Fitting a nanobody to a HIT family protein

The surface this nanobody covers combines one side of a helix with nearby strands and loops, and it mixes hydrophobic and polar side chains. It belongs to the target, a HIT family protein from Bacillaceae. Every structure and outcome here is computed, with a model judging each change in binding and nothing measured at the bench.

Target sequence: METCIFCEIIHKKAEAYIIYENELVCCFLDKFPINKGHVLVVPKKHYQEFSEVDGKSLNEVILISQKVAISLENLLNTDGITIMQENGIFKDVEHYHMHIIPRFKGDGFSW

Starting nanobody: DVQLVESGGGLVQPGGSLRLSCAASESISKYFLMAWYRQGPGEQRELVAVILSDDSTNYADSVKGRFTISRDNAKNMVYLLMSNLRPEDTAVYYCNRDLLGPWGQGTQVTVSS

The predicted pose of the binder on its target:
Amino acid sequence: METCIFCEIIHKKAEAYIIYENELVCCFLDKFPINKGHVLVVPKKHYQEFSEVDGKSLNEVILISQKVAISLENLLNTDGITIMQENGIFKDVEHYHMHIIPRFKGDGFSW
Amino acid sequence: DVQLVESGGGLVQPGGSLRLSCAASESISKYFLMAWYRQGPGEQRELVAVILSDDSTNYADSVKGRFTISRDNAKNMVYLLMSNLRPEDTAVYYCNRDLLGPWGQGTQVTVSS
Repeated sequence: METCIFCEIIHKKAEAYIIYENELVCCFLDKFPINKGHVLVVPKKHYQEFSEVDGKSLNEVILISQKVAISLENLLNTDGITIMQENGIFKDVEHYHMHIIPRFKGDGFSW
Repeated sequence: DVQLVESGGGLVQPGGSLRLSCAASESISKYFLMAWYRQGPGEQRELVAVILSDDSTNYADSVKGRFTISRDNAKNMVYLLMSNLRPEDTAVYYCNRDLLGPWGQGTQVTVSS
């Protein structure tokens, strides 16, 4: 029984604005973005923690994150990109994912 | 699942104008963005112009002041109006709504005397 919203998006059971996918990863817009263009890069296999992710999936997540970041910088004329992930109790979804966040001067985001 | 079809390319003289069209198989009104890219012979594909859902636009430095991106949500069309064309604008032009592909066949623009 699958109760993970990201798995539902990956299997097309829930709606999302998917911007890219391949055999290993699915990329879609965050529904509650920190800034316009906030993308999630998500392995298709369900891993809860960064430490559990197999090497191939981990490599693909980082490579696609780089390509997404470059694309967002160009498309949105960003002042920067924040790339982050959270683990443990600080995750809002129990499916490992990477945040790619477009940054603009004065956007109020702080870590 | 969305099909985007580029058209309007052709042979044009330096200084000339051309309008490219991108026809979508579905409504474009909810797209986060639409963009035109181009790829010249032996070159990497590069961003040319983008229009966001709020109609704000951005352009590559090489085309600013010469190219205009626009859209018609009623017709599900995105356009690239190219003016004052130069030989270095020669490329296959692609439209896309996805950041990383996939890509259509594109439309060839050749600027030559």

Residues are numbered sequentially along each chain, without an antibody numbering scheme. Substitutions are always in the binder, mostly in its binding loops, CDR1, CDR2 and CDR3. Each step is made on, and compared with, the best design so far, called the template.

What do L99→M and G101→Q do in CDR3? Prediction: the modelled interaction gets much weaker. In the template, L99 rests against the target's I19, L72 and L75 and makes a backbone hydrogen bond to S71, while G101 grazes target I19. The variant has no reliable placement, so neither substitution can be singled out.

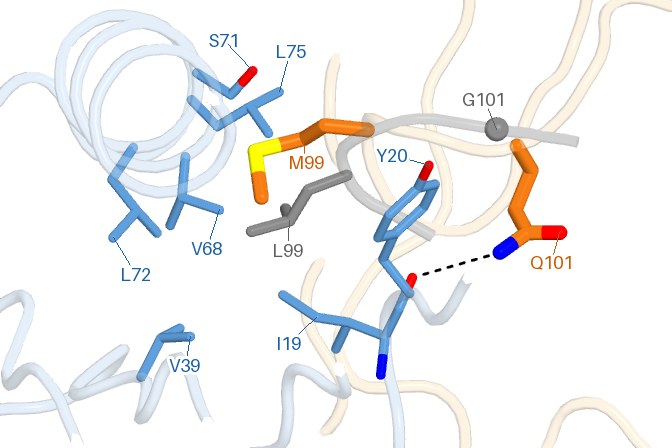
L99→M and G101→Q near target I19, S71, L72 and L75, with old side chains gray, new ones orange and target residues blue. In every panel, a dashed line is a polar contact in that particular model; the text counts only contacts that most of the models share.

How does L33→V fare in CDR1? Prediction: binding is about unchanged, and the template stays. Leucine leans on the target's L75, whereas the shorter valine only brushes L75 and Y17. That leucine contact seems to contribute little.

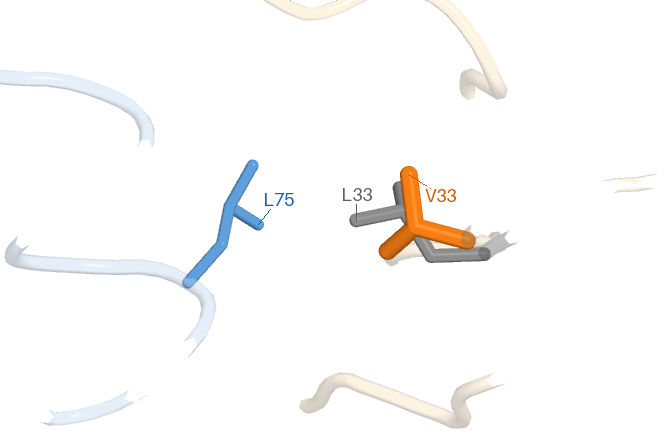
L33→V beside target L75.

What about F32→M, N58→S and D98→M, one in each loop? Prediction: binding is reduced. F32 had lain against the target's Y17, L29, K36, G37 and L76, D98 met I19, and N58 was peripheral. Losing the well-surrounded ring is a plausible cause, but the variant's position is too uncertain to tell.

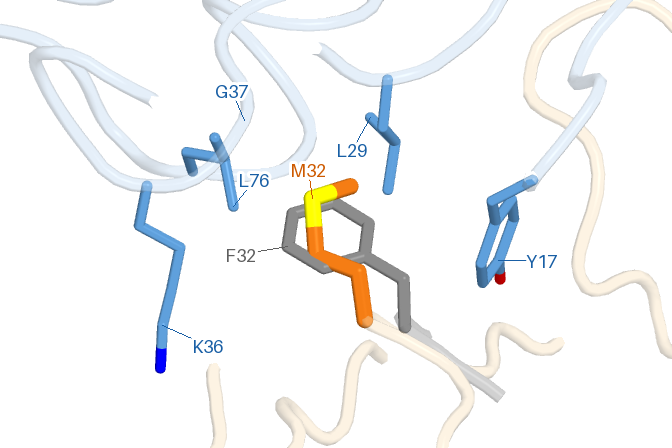
F32→M among target Y17, L29, K36, G37 and L76.

What follows from L33→Y in CDR1 with L52→F in CDR2? Prediction: the modelled interaction gets stronger, and this becomes the template. Y33 keeps the contact with target L75, and F52 extends leucine's reach from target L76 to K36 and L75 as well. The larger rings probably cover this hydrophobic patch more fully, though their shares cannot be separated.

Elsewhere, binder S56 gains a hydrogen bond to target K36, and binder L99 meets V68 and bonds backbone to backbone with I19. Binder F32 leaves target L76, and R97 loses its hydrogen bond to Y17.

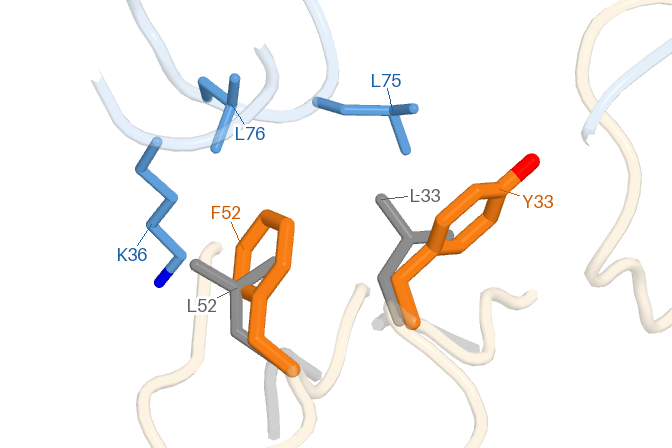
L52→F and L33→Y with target K36, L75 and L76.

What if Y33→L in CDR1 accompanies N58→T in CDR2? Prediction: the pair greatly destabilizes the complex, and no dependable pose emerges. Y33 had rested on target L75, while N58 only skimmed L75 and N77. The tyrosine may matter alongside F52, but the threonine could also be responsible.

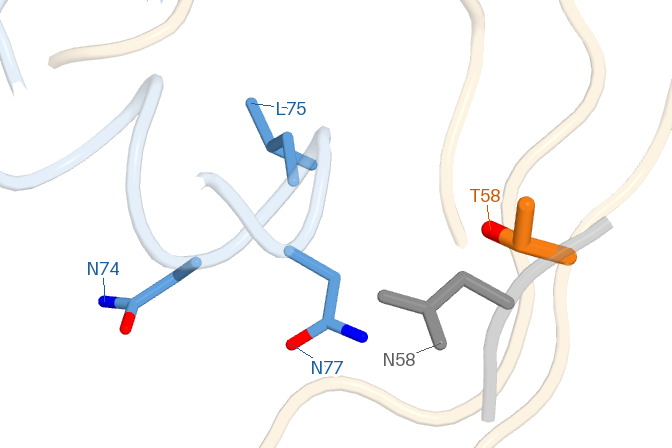
N58→T near target N74, L75 and N77.

How do Y33→I in CDR1 and V50→I in CDR2 compare? Prediction: binding is sharply reduced. Both original side chains press on the target's L75, and the model cannot settle the variant in place. Being hydrophobic is apparently not enough here, so shape may count too.

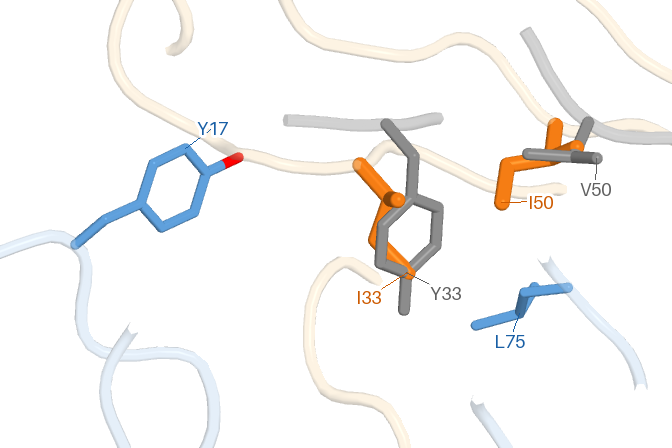
Y33→I and V50→I near target Y17 and L75.

What comes of F32→D, D54→E and N58→D, all acidic replacements in CDR1 and CDR2? Prediction: the modelled interaction becomes far weaker. F32's ring is gone, and D54, which formed a salt bridge with target K36, is lengthened. Putting a charge near the target's Y17 and L29 is probably costly, but there is no trustworthy pose to check.

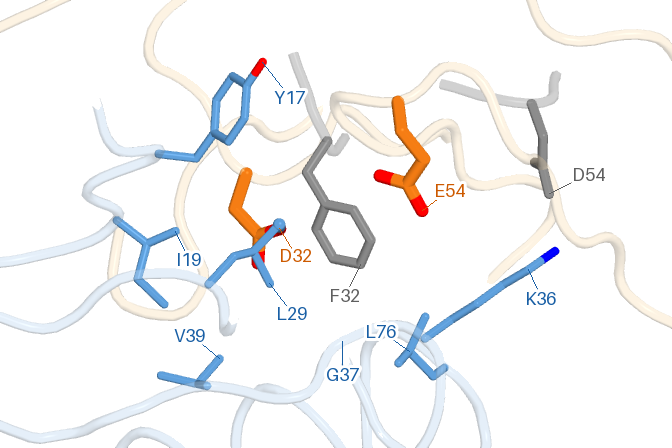
F32→D and D54→E near target Y17, L29, K36 and G37.

What does D98→M do by itself in CDR3? Prediction: binding is improved, and the template takes on M98. Aspartate now hardly reaches the target's I18 and I19, while methionine settles against both, although binder L99 loses touch with L75. A flexible nonpolar chain plausibly suits these isoleucines better than a charge. The same substitution was part of an earlier losing trio, which shows how little a group's result says about each member.

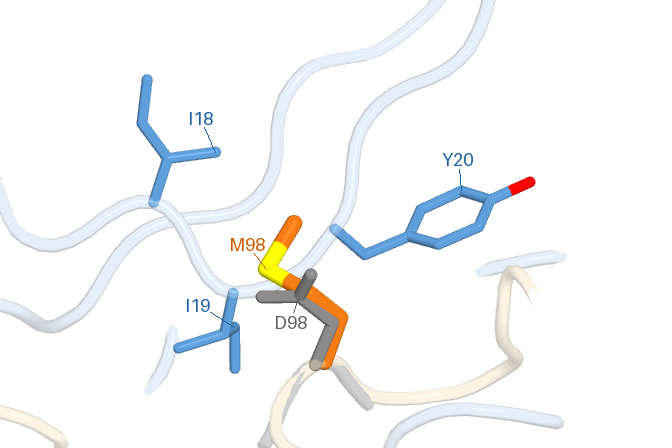
D98→M beside target I18, I19 and Y20.

What is the effect of F32→L alone in CDR1? Prediction: a large drop in binding. Leucine retains the backbone hydrogen bond to target Y17 and the packing against Y17 and L29, but falls short of K36 and G37. Binder S56 and N58 also lose hydrogen bonds, to K36 and the L75 backbone respectively. The ring seems to span this site and help position CDR2.

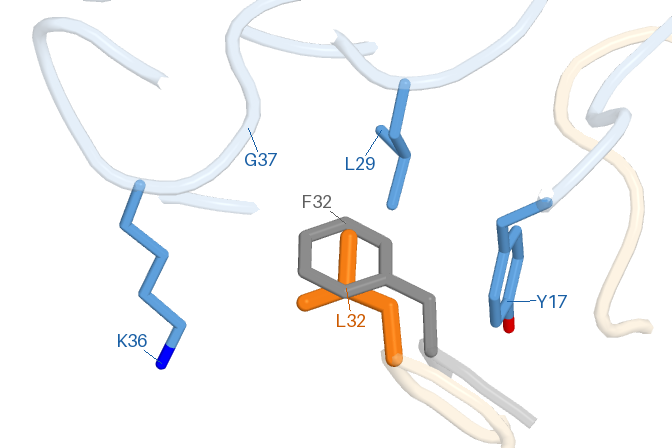
F32→L among target Y17, L29, K36 and G37.

How does G101→D play out at the end of CDR3? Prediction: the substitution destabilizes the complex. Glycine grazes target Y20, aspartate finds no lasting partner, and the binder's framework residue L47 parts from target N74. The loop may need glycine's small size or backbone freedom.

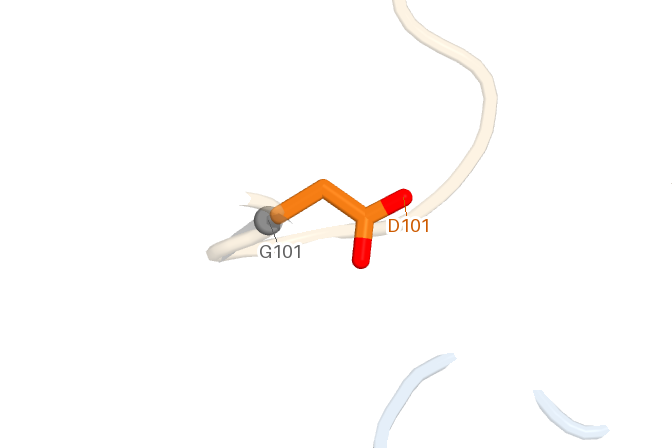
G101→D, with no target residue near enough to be drawn.

What happens with A35→L in CDR1? Prediction: the modelled interaction gets weaker. Leucine makes firm contact with target L75, which alanine scarcely reaches, and binder N58 and R97 gain hydrogen bonds to the target backbone at N74 and I18. These gains do not explain the result.

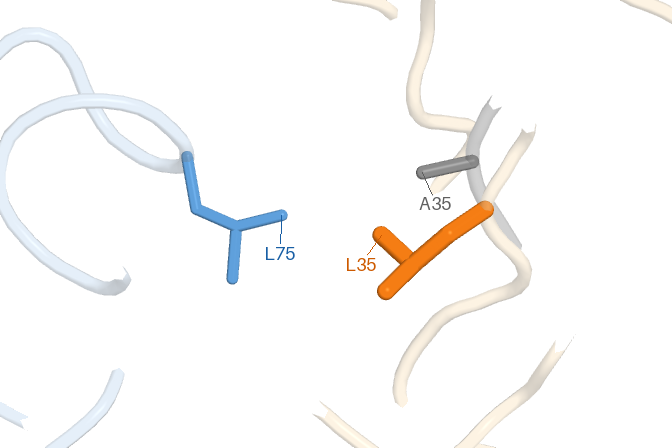
A35→L beside target L75.

Where do Y31→F and F32→Y in CDR1, plus M98→G in CDR3, lead? Prediction: binding is greatly reduced. Position 31 remains marginal. Y32 stays on target Y17 and L29, trading packing on K36 and G37 for a hydrogen bond to the G37 backbone. G98 gives up methionine's hold on target I18 and I19, the likeliest cost, and new contacts from binder N58 and R97 do not compensate.

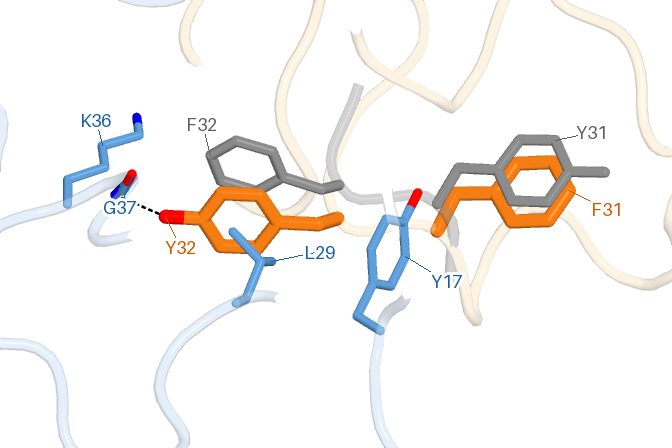
F32→Y and Y31→F near target Y17, L29, K36 and G37.

What about Y31→W and Y33→M in CDR1 with L100→G in CDR3? Prediction: the modelled complex is much less stable. W31 barely reaches target Y17 and M33 still meets L75, but G100 abandons leucine's contacts with Y20 and K67. Other contacts shift, with binder F32 leaving target K36 and M98 leaving I18. Removing the side chain at 100 may unseat CDR3, though it is not tested alone.

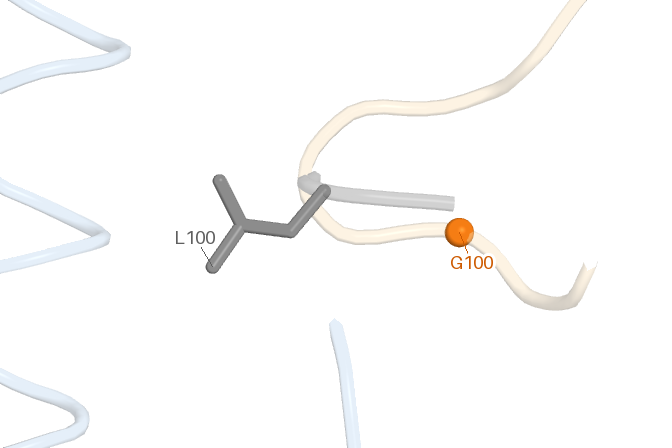
L100→G, with the old binder laid onto the new pose and no target residue near enough to be drawn.

What do F32→Y in CDR1 and L99→I and L100→M in CDR3 do together? Prediction: the modelled interaction gets stronger, making this the template. Y32 again bonds to the target's G37 backbone, keeping its packing on Y17, L29 and G37 while losing K36 and the backbone bond to Y17. I99 preserves the backbone bond with target I19 and contact with V68 and S71, but moves its packing from I19 to Y20. M100 adds target I64 to Y20 and K67. CDR3 may fit better between strand and helix, but the credit belongs to the set.

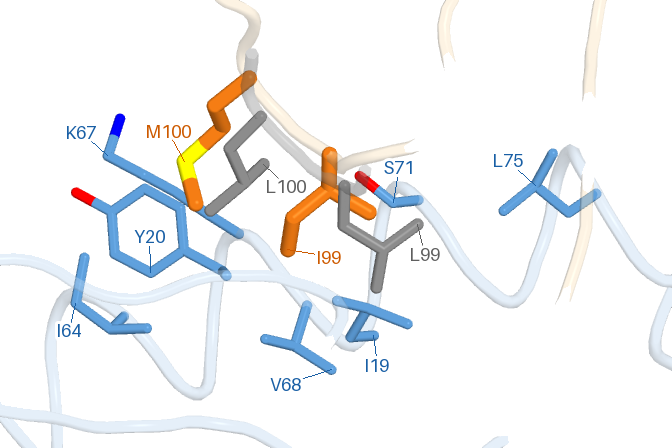
L99→I and L100→M near target I19, Y20, I64, K67, V68 and S71.

How do S29→K in CDR1 and S56→D in CDR2 fare? Prediction: binding is essentially unchanged, so neither is kept. Position 29 only skims target Y17 either way, and D56 turns serine's hydrogen bond with target K36 into a salt bridge. That lysine already pairs with binder D54, so another acid may add little.

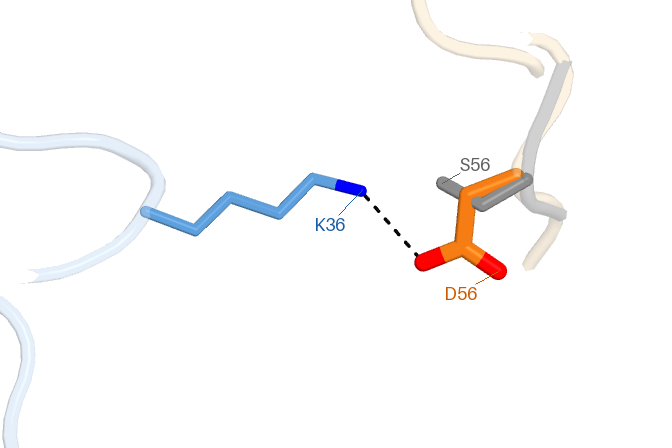
S56→D beside target K36.

And S29→K in CDR1 with M100→L in CDR3? Prediction: the modelled interaction holds about level, and the template stays. K29 is again peripheral, while leucine keeps target Y20 and K67 but loses I64. Methionine's extra reach therefore looks dispensable.

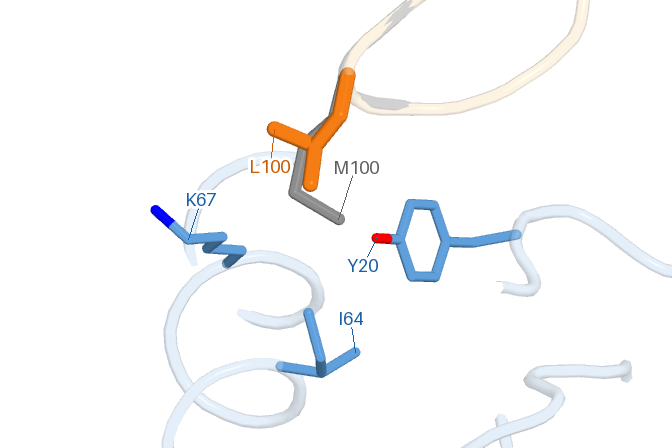
M100→L near target Y20, I64 and K67.

What results from S56→R in CDR2 and I99→L in CDR3? Prediction: binding falls steeply. Arginine replaces a hydrogen bond to target K36 with a nearby positive charge, which should repel it. L99 shifts its packing from target Y20 back to I19, while binder M98 picks up Y20 and M100 loses I64. Either substitution could contribute.

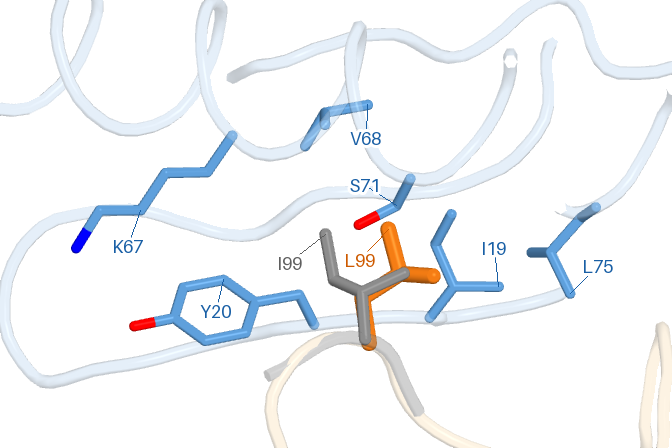
I99→L near target I19, Y20, V68 and S71.

What do S53→Y and N58→E in CDR2, with R97→N in CDR3, bring? Prediction: the trio destabilizes the complex. Y53 gains packing on target Y17, but E58 loses asparagine's hydrogen bond to the L75 backbone, and N97 drops a faint contact with I18. Glutamate's side chain normally cannot donate a hydrogen bond, which may account for part of the loss.

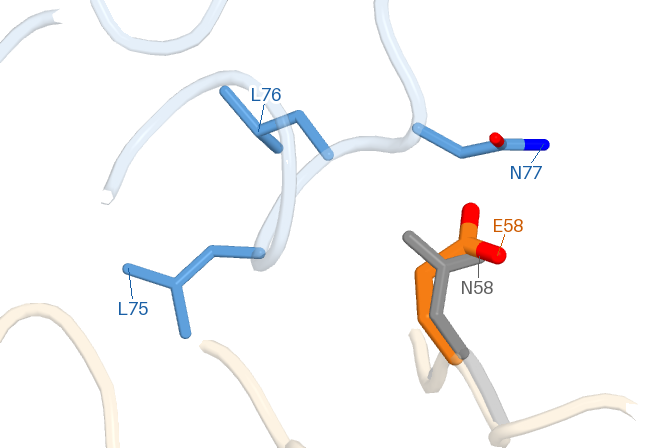
N58→E near target L75, L76 and N77.

What happens with M98→G and I99→L, side by side in CDR3? Prediction: the modelled interaction gets far weaker. G98 hardly touches target I19, where methionine had nestled. L99 packs against I19, V68, S71 and L72 but lacks the backbone bond to I19, and binder M100 loses target I64. Stripping the side chain from 98 may loosen the loop, although the leucine could share the blame.

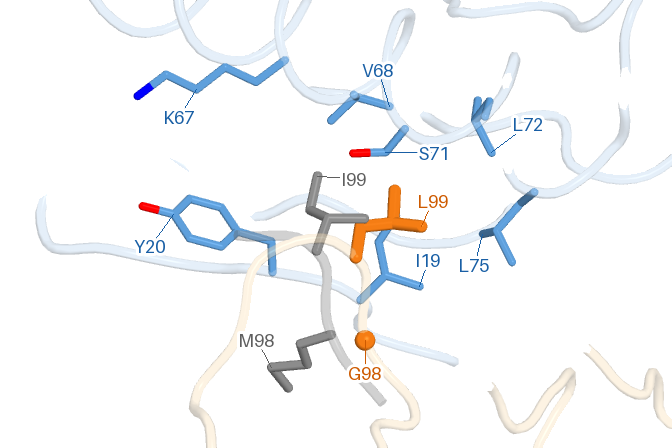
I99→L and M98→G near target I19, Y20, V68, S71 and L72.

The best design overall carries F32→Y, L33→Y, L52→F, D98→M, L99→I and L100→M. Its interface is confidently modelled, and its predicted binding is far stronger than that of the starting nanobody.

Final nanobody: DVQLVESGGGLVQPGGSLRLSCAASESISKYYYMAWYRQGPGEQRELVAVIFSDDSTNYADSVKGRFTISRDNAKNMVYLLMSNLRPEDTAVYYCNRMIMGPWGQGTQVTVSS

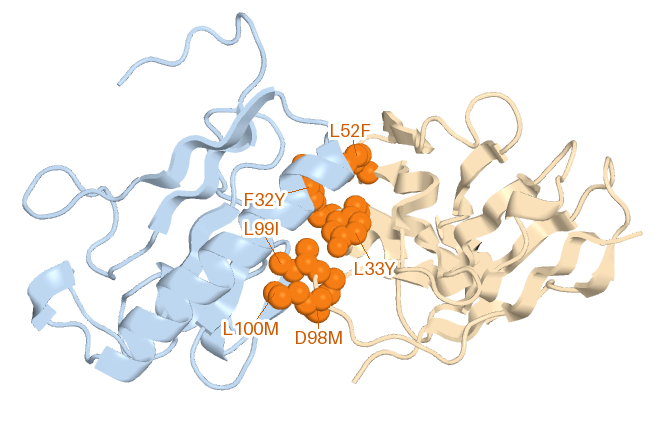
The whole final complex, with the target pale blue, the binder pale orange and side chains that differ from the start as orange spheres.

The predictions favor an aromatic ring at binder position 32, lying against the target's Y17, L29 and G37; even leucine is a poor substitute. Around target L75 and L76, they favor the rings of Y33 and F52, introduced together and supported by L47 and V50, with N58 bonding to the target backbone. Target K36 is served by the binder's acidic D54 and polar S56, with no predicted gain from a second acid.

In CDR3, the predictions favor hydrophobic side chains: methionine at 98 against target I19, isoleucine at 99 against Y20, V68 and S71 with its backbone bonded to I19, and methionine or leucine at 100 against Y20 and K67. They argue against leucine at 35 and aspartate at 98 or 101. On the weaker evidence of combined substitutions, they also argue against glycine at 98 or 100, a return to leucine at 99, and a positive charge beside target K36.